# Mutating an antibody Fv against the NanR gntR-type domain

The site posed a problem of mixed chemistry: its helices and loops set methionine, leucine and phenylalanine among glutamates and arginines. A binder had to cover greasy surface while leaving the charges either paired or in water. The target was the HTH gntR-type domain of the transcriptional repressor NanR from Enterobacter sp. Every structure and outcome here was computed, and none was confirmed by experiment.

Target sequence: KKLSDMVEEELEQMIRRQEFAQGEQLPSERELMEFFNVGRPSVREALAALKRKGLVQINNGERARVSMP

Starting Fv: VH: QVQLVESGGGVVRPGRSLRLSCAASGFTSSDNLMNWVRQAPGKGLEWVAYIYSDTDSKYYRDSVKGRFTISRDDSKNTLYLQMNSLRTEDTAVYYCARLQPSLNGDGFGIHLIDVWGLGTTVTVSS VL: DIVMTQSPLSLSVTPGEPASISCRSSQSNPFLELARKLDWYLQKPGHSPQLLIYLASNRYSGVPDRFSGSGSGTEYTLKISRVEAEDVGVYYCMQISLTSITFGQGTKLEIK

The predicted pose of the binder on its target:
């Protein structure tokens, strides 16, 4: 199982459990790297996958944010 | 030798403030995810707050949000907990603790507390 | 939020006999299930907590081999094969997330 899949699954479950509210920013890429003990490519791949699923929004210069309904 | 020593506890009335300090020795506290854990008399362990090493991002248990602030001073190798608007239910021994990644180096995620301080007692009573 | 529930909350054991403590999470999650990010701590009377078991089953440095951990998914177990007087204290399971840490309620171990 790829590290990016594990990061994606954990973040998705946290969003579903509402540990991050709708519209709330996720921790930064650096915080995600630190917490998960993984490299930036794994974090970026996970966030890209969550964006494709419509679970997060990624705007230039900002941390990823849980999508609004 | 790696050590954490808390100080700043005391007896105060509700509504007052205290600042706890946690002096680290034998390692650089700003390189680590650091946290505060408390224990009310006769009760179990309860997480209070932690602060990320790389970005200084801070997270708190819901019951202390807006009242407590975790911070650190890298020049003094010291972690702080500023506690405002104290309530009787904040009465506890407060421990400073260091979080570490997996010890075998191939583990996924930071997860374990390998160093605990000695604790400092906060009593909030009228 | 994930709640960690320990069972039993208290137990009294004859020296030399085994003991077993369970820890159950209220929700399945990949961090706990896939990475087994469940740790056990022992707090001896009058002392700070100390790490006992990490990643569900690995003994921390200096921990006797009579302690073992197991489990997966939402259920984890700490076993002591032969309880000794020095094992008295309160045992806590713990899990961590990006934004919080959760301890179980604690299990007090006493000697009969």
């Amino acid at each position: 199982k790829k590290l990016s899949d594990m990061v994606e699954e954990e973040l998705e479950q946290m969003i579903r459990r509402q540990e991050f509210a709708q519209g709330e920013q996720l921790p930064s890429e650096r915080e995600l790297m630190e917490f998960f003990n993984v490299g930036r490519p794994s974090v970026r791949e996970a966030l890209a996958a969550l964006k494709r699923k419509g679970l997060v929004q990624i705007n230039n210069g900002e941390r990823a944010r849980v999508s609004m309904p | 030798q790696v050590q954490l020593v808390e100080s700043g506890g005391g007896v105060v009335r509700p509504g007052r403030s205290l600042r706890l300090s946690c002096a680290a020795s034998g390692f650089t506290s700003s390189d680590n995810l650091m946290n505060w854990v408390r224990q009310a008399p006769g009760k179990g362990l309860e997480w209070v707050a932690y602060i990320y090493s790389d970005t200084d991002s801070k997270y708190y248990r819901d019951s202390v949000k807006g009242r407590f602030t975790i911070s650190r001073d890298d020049s003094k190798n010291t972690l702080y907990l500023q506690m405002n608007s104290l309530r009787t239910e904040d009465t506890a021994v407060y421990y400073c603790a260091r979080l570490q990644p997996s010890l075998n180096g191939d583990g996924f995620g930071i997860h374990l507390i390998d160093v605990w301080g000695l604790g400092t007692t906060v009593t909030v009573s009228s | 939020d994930i709640v960690m529930t320990q069972s039993p909350l208290s137990l009294s054991v004859t020296p030399g006999e085994p003991a077993s403590i369970s820890c159950r999470s209220s929700q399945s999650n990949p961090f706990l299930e896939l990475a087994r990010k469940l740790d056990w701590y022992l707090q001896k009377p009058g002392h700070s907590p100390q790490l006992l078991i990490y990643l569900a089953s690995n003994r921390y440095s200096g921990v006797p081999d009579r302690f073992s951990g197991s489990g997966s998914g939402t259920e984890y177990t700490l076993k002591i094969s032969r309880v000794e007087a020095e094992d008295v204290g309160v045992y806590y399971c713990m899990q961590i997330s990006l934004t919080s840490i959760t301890f179980g309620q604690g299990t007090k171990l006493e000697i009969k």

HC and LC mark the binder's heavy and light chains. Numbering is sequential along each chain and follows no antibody scheme. Each step began from the incumbent, the best design so far.

## Step 1: LC P30T

With LC P30T in CDR-L1, predicted binding rose. The proline had rested against target E9 and Q13, whereas threonine found no lasting partner. Elsewhere, LC L98 gained contact with target P27. The benefit may have been indirect, with the loop settling differently once free of the proline ring. This variant became the incumbent.

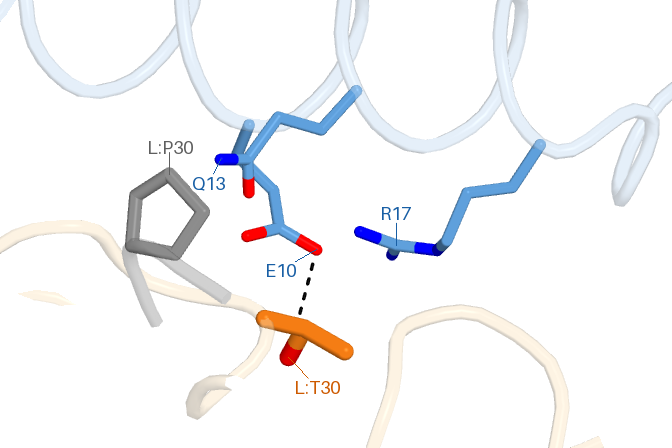
LC P30T near target E10, Q13 and R17, with the old binder overlaid on the new pose (old side chain gray, new orange, target blue). These views use one predicted model apiece and draw its polar contacts as dashes; the text follows the consensus of the predictions, so the two can differ.

## Step 2: HC Y52F, T55E and S57T

Set against the incumbent, the CDR-H2 variant HC Y52F, T55E and S57T had superior predicted binding. HC F52 kept the tyrosine's packing against target E31 and F35 but left E34. HC E55, like the threonine before it, held no stable contact.

HC T57 retained serine's hydrogen bond to target E31, added a backbone hydrogen bond there, bonded to R63 and touched P27. Threonine's hydroxyl and methyl plausibly suited this mixed patch, although no mutation was isolated. All three were carried forward.

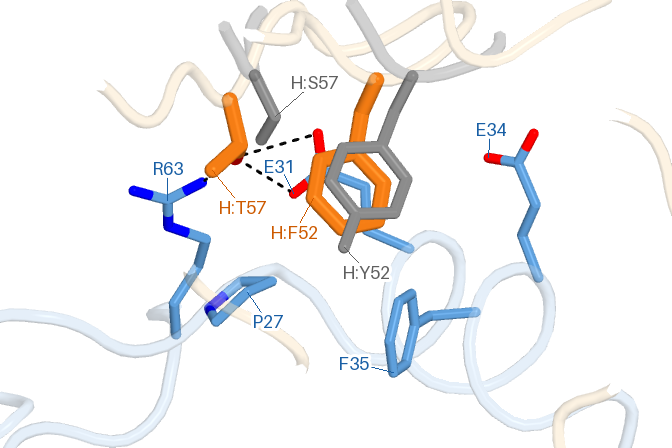
HC Y52F and S57T with target P27, E31, E34, F35 and R63.

## Step 3: HC D106Y, HC F108T and LC K37F

The variant with HC D106Y and F108T in CDR-H3 and LC K37F in CDR-L1 was predicted to bind less strongly than the incumbent. HC F108 had covered target L3, M6, V7, F36 and V38; threonine only grazed F36 and N37. HC Y106 brushed target L3, and LC F37 newly reached target F35. Uncovering the hydrophobic patch was one possible cost. The set was discarded.

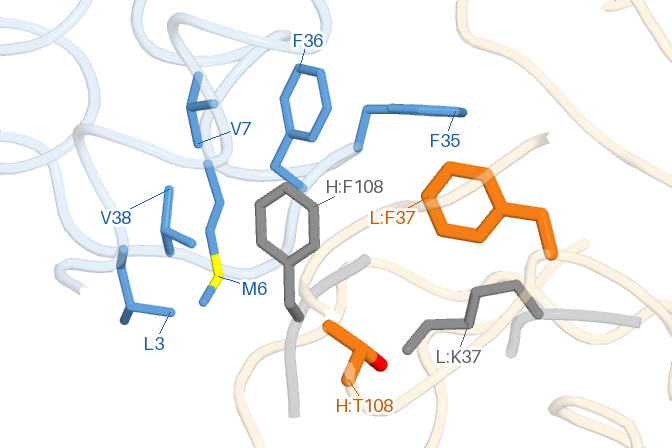
HC F108T and LC K37F with target L3, M6, V7, F35, F36 and V38.

## Step 4: LC L98A

LC L98A in CDR-L3 was predicted to make a far looser binder. Leucine had nestled among target M14, F20, P27, L32 and F35, and alanine no longer reached P27 or L32. A lone methyl probably left this hydrophobic pocket underfilled. Leucine stayed.

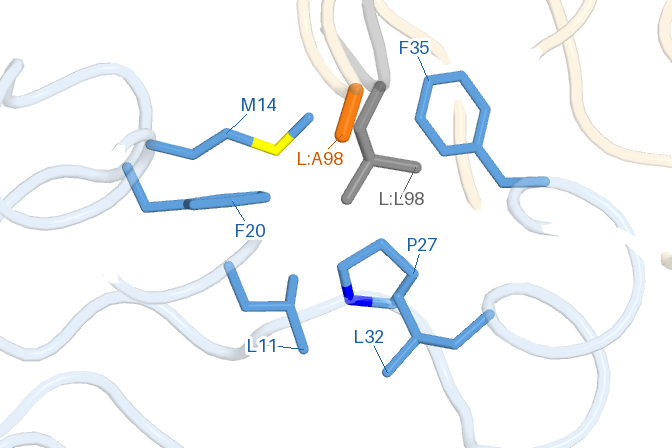
LC L98A with target M14, F20, P27, L32 and F35.

## Step 5: HC D106Y

Carrying only HC D106Y in CDR-H3, the Fv was modelled to bind like the incumbent. Aspartate and tyrosine both skimmed target N37, suggesting that neither charge nor ring mattered much in this setting. HC G105 gained a backbone hydrogen bond to target N37, while LC Q27 and S28 released target R17. The mutation was not kept.

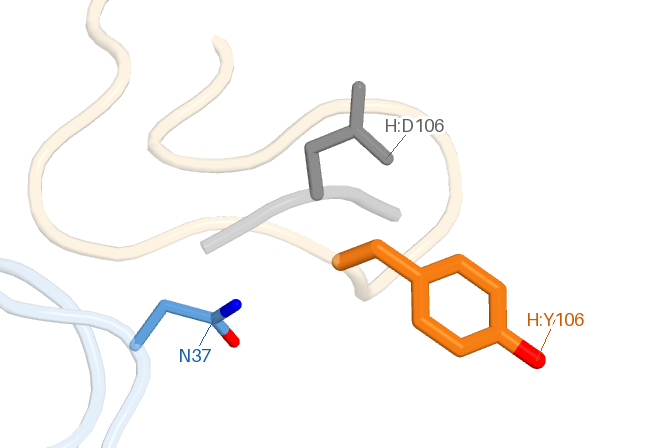
HC D106Y beside target N37.

## Step 6: HC G105D, HC F108V and LC N29L

Given HC G105D and F108V in CDR-H3 and LC N29L in CDR-L1, predicted binding stayed about level. Valine retained only target M6 from the phenylalanine's patch, and the other two positions lost their faint contacts. New interactions, including a salt bridge from HC E55 to target R63, may have compensated. The ring thus appeared dispensable in this combination, but the incumbent stood.

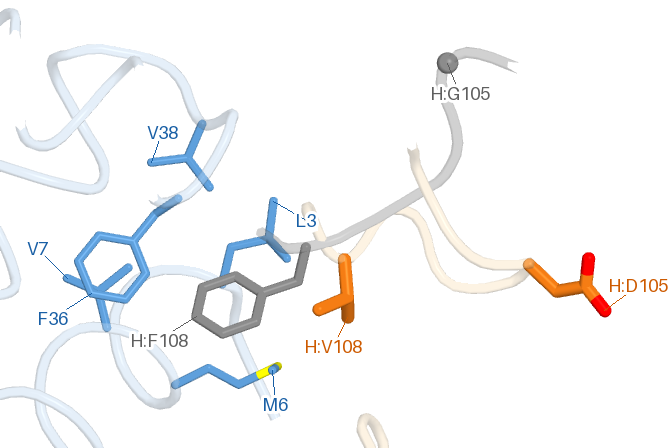
HC F108V and G105D with target L3, M6, V7, F36 and V38.

## Step 7: HC H111Y

Compared with the incumbent, the CDR-H3 variant HC H111Y had inferior computed binding. Both rings lay against target F35, but histidine hydrogen-bonded to the backbone of F35 and tyrosine to that of E34. The longer side chain perhaps fitted this helix end less well. Histidine was retained.

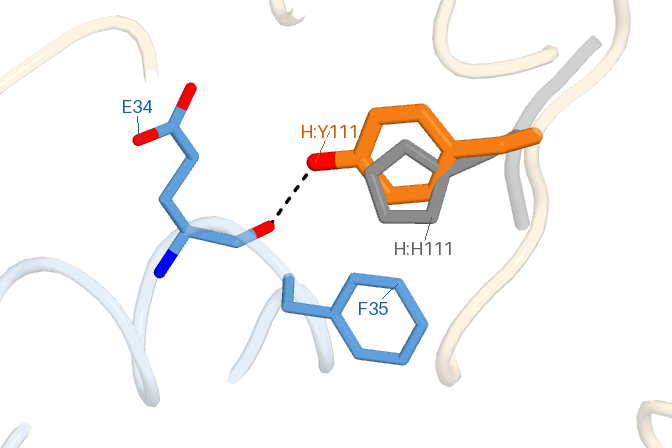
HC H111Y with target E34 and F35.

## Step 8: LC S97G

When LC S97G in CDR-L3 was assessed, it was predicted to bind less strongly and was dropped. Serine had lightly touched target E10, M14, E19 and F35; glycine brushed only F35. Such marginal contacts explained little, though glycine may have loosened the backbone next to LC L98.

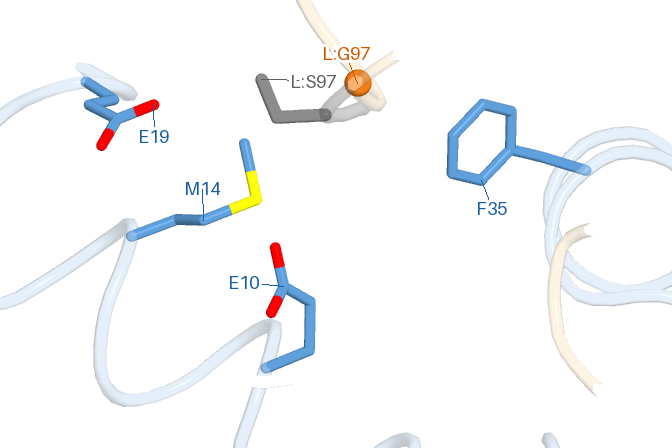
LC S97G with target E10, M14, E19 and F35.

## Step 9: LC L98G

LC L98G in CDR-L3 was expected to make the Fv a much looser binder. Leucine's contacts with target M14, F20, P27, L32 and F35 could not be compared with new ones, because the variant had no reliable placement. As with alanine, an emptied pocket was a likely cause. The incumbent remained.

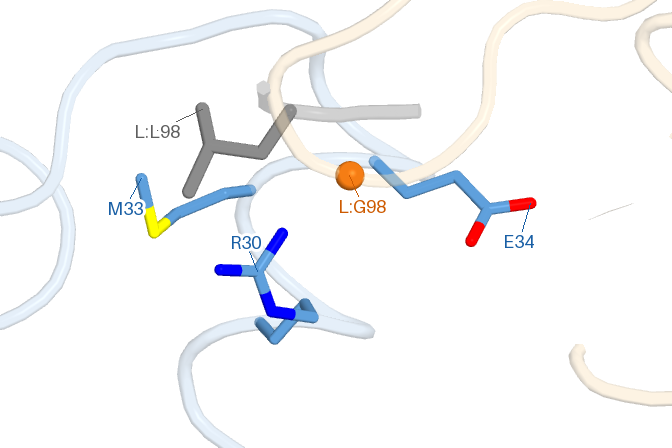
LC L98G with target R30, M33 and E34, the old binder overlaid on the new pose.

## Step 10: LC T99Y

Carrying LC T99Y in CDR-L3, the Fv was predicted to bind far worse. Threonine had sat against target M14 and F20, whereas the tyrosine variant's pose was too uncertain to read. The large ring may not have fitted beside the leucine pocket. Threonine was kept.

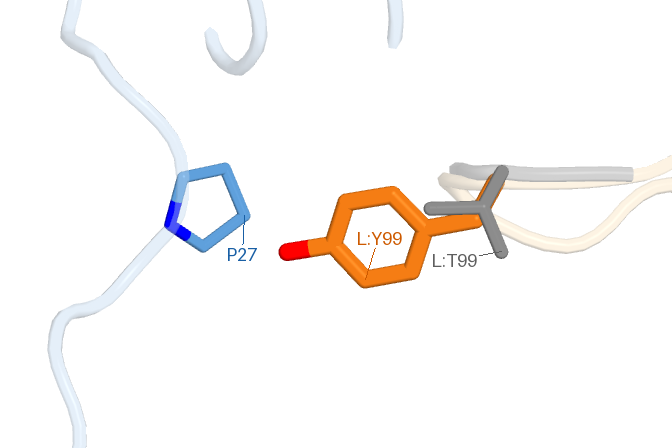
LC T99Y with target P27, the old binder superimposed on the new pose.

## Step 11: LC S97W

With LC S97W in CDR-L3, computed binding held roughly level. Tryptophan grazed target E10 and F35, remaining as peripheral as serine. Since bulk was tolerated and glycine was not, backbone restraint may have mattered more here than side-chain size. The incumbent was unchanged.

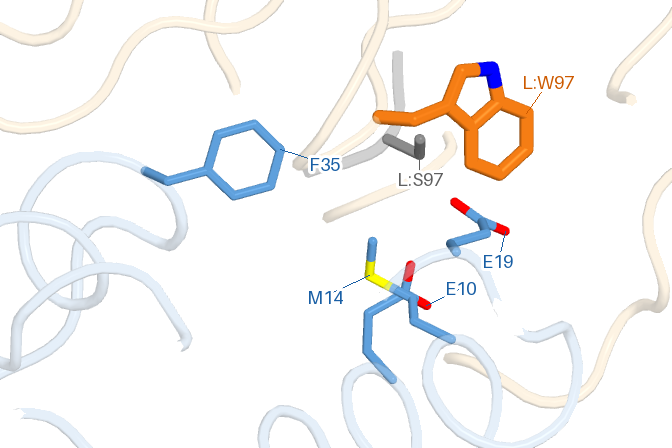
LC S97W with target E10, M14, E19 and F35.

## Step 12: HC D56G, HC G105E, HC D106Y and LC A35Q

Set against the incumbent, the variant with HC D56G (CDR-H2), HC G105E and D106Y (CDR-H3) and LC A35Q (CDR-L1) showed superior predicted binding. HC Y106 exchanged aspartate's glancing contact with target N37 for packing against M6, whose thioether suits an aromatic ring. HC G56 still only skimmed target E31, and HC E105 and LC Q35 had no persistent partners.

Elsewhere, HC L33 reached target F35 and HC L103 met target N37. HC D106Y alone had been neutral, so the gain apparently needed at least one of its companions. All four entered the incumbent.

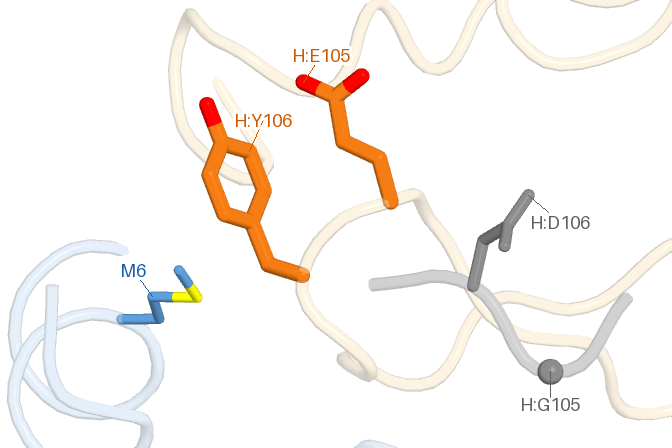
HC D106Y and G105E with target M6, the old binder overlaid on the new pose.

## Step 13: LC I96S

The CDR-L3 variant LC I96S was predicted to bind about as strongly as the incumbent. Isoleucine had touched target F35 in the starting design, but by now neither it nor serine held a stable contact, which probably explained the tolerance. The mutation was not adopted.

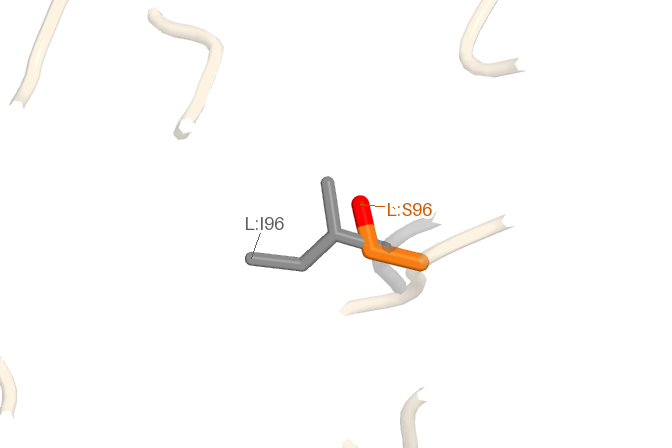
LC I96S, with no target residue near enough to draw.

## Step 14: HC Y50F, HC F52H, HC H111L and LC L98I

HC Y50F and F52H (CDR-H2), HC H111L (CDR-H3) and LC L98I (CDR-L3) together were predicted to make a far looser binder. All four positions had bordered target F35. HC F50 and H52 lost touch with it, and HC L111 kept the packing but lacked histidine's hydrogen bond. LC I98, branched differently from leucine, gained target F36 but lost P27 and L32. The cost could not be assigned to one mutation, and none was kept.

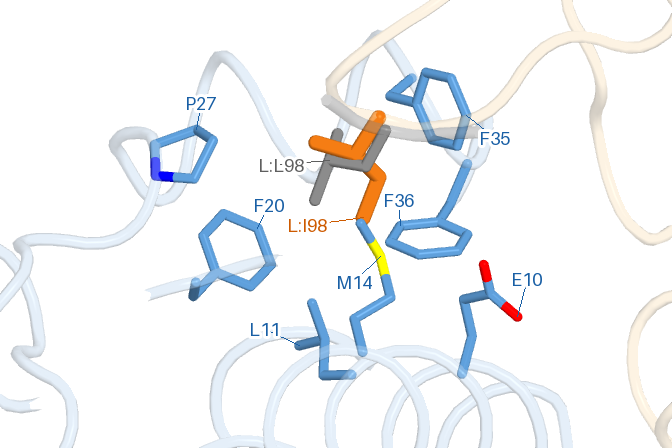
LC L98I with target M14, F20, P27, F35 and F36.

## Step 15: HC F108T, LC L32T and LC L34N

Carrying HC F108T in CDR-H3 with LC L32T and L34N in CDR-L1, the Fv was modelled to bind slightly worse. HC T108 gave up target M6, V7, F36 and V38. LC T32 lay against target M6 where leucine had met E9, perhaps offsetting part of that loss, and LC position 34 remained disengaged. The set was rejected.

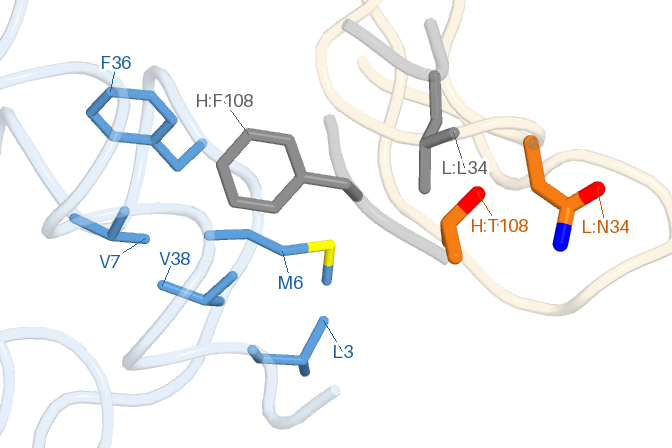
HC F108T and LC L34N with target L3, M6, V7, F36 and V38.

## The final design and the target's preferences

The best design came from step 12, and its predicted binding was far better than that of the starting Fv. It carried HC Y52F, T55E, D56G, S57T, G105E and D106Y with LC P30T and A35Q, and its interface was modelled with confidence.

Final Fv: VH: QVQLVESGGGVVRPGRSLRLSCAASGFTSSDNLMNWVRQAPGKGLEWVAYIFSDEGTKYYRDSVKGRFTISRDDSKNTLYLQMNSLRTEDTAVYYCARLQPSLNEYGFGIHLIDVWGLGTTVTVSS VL: DIVMTQSPLSLSVTPGEPASISCRSSQSNTFLELQRKLDWYLQKPGHSPQLLIYLASNRYSGVPDRFSGSGSGTEYTLKISRVEAEDVGVYYCMQISLTSITFGQGTKLEIK

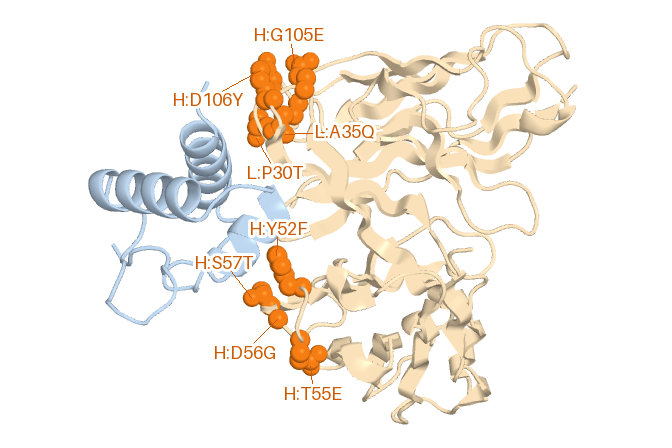
The final complex, with the target pale blue, the binder pale orange and side chains that differ from the start as orange spheres.

The predictions most clearly favored leucine at LC 98, filling the pocket of target M14, F20, P27, L32 and F35, with a compact threonine beside it at LC 99. Around target F35, they favored histidine at HC 111, which both packed and bonded to the backbone, and a design with phenylalanine at HC 52. HC Y106 and F108 gave aromatic cover to the patch around target M6, although neither was shown to help on its own.

The favored design also paired the surrounding charges. HC T57 hydrogen-bonded to target E31 and R63, HC S53 to target E34, and LC Q27 to target R17. Salt bridges joined HC D54 to target R30 and LC K37 to target E10.

The predictions argued against shrinking LC 98, placing tyrosine at LC 99 or HC 111, and putting glycine at LC 97. Less certainly, since it was tried only in combinations, they also disfavored threonine at HC 108.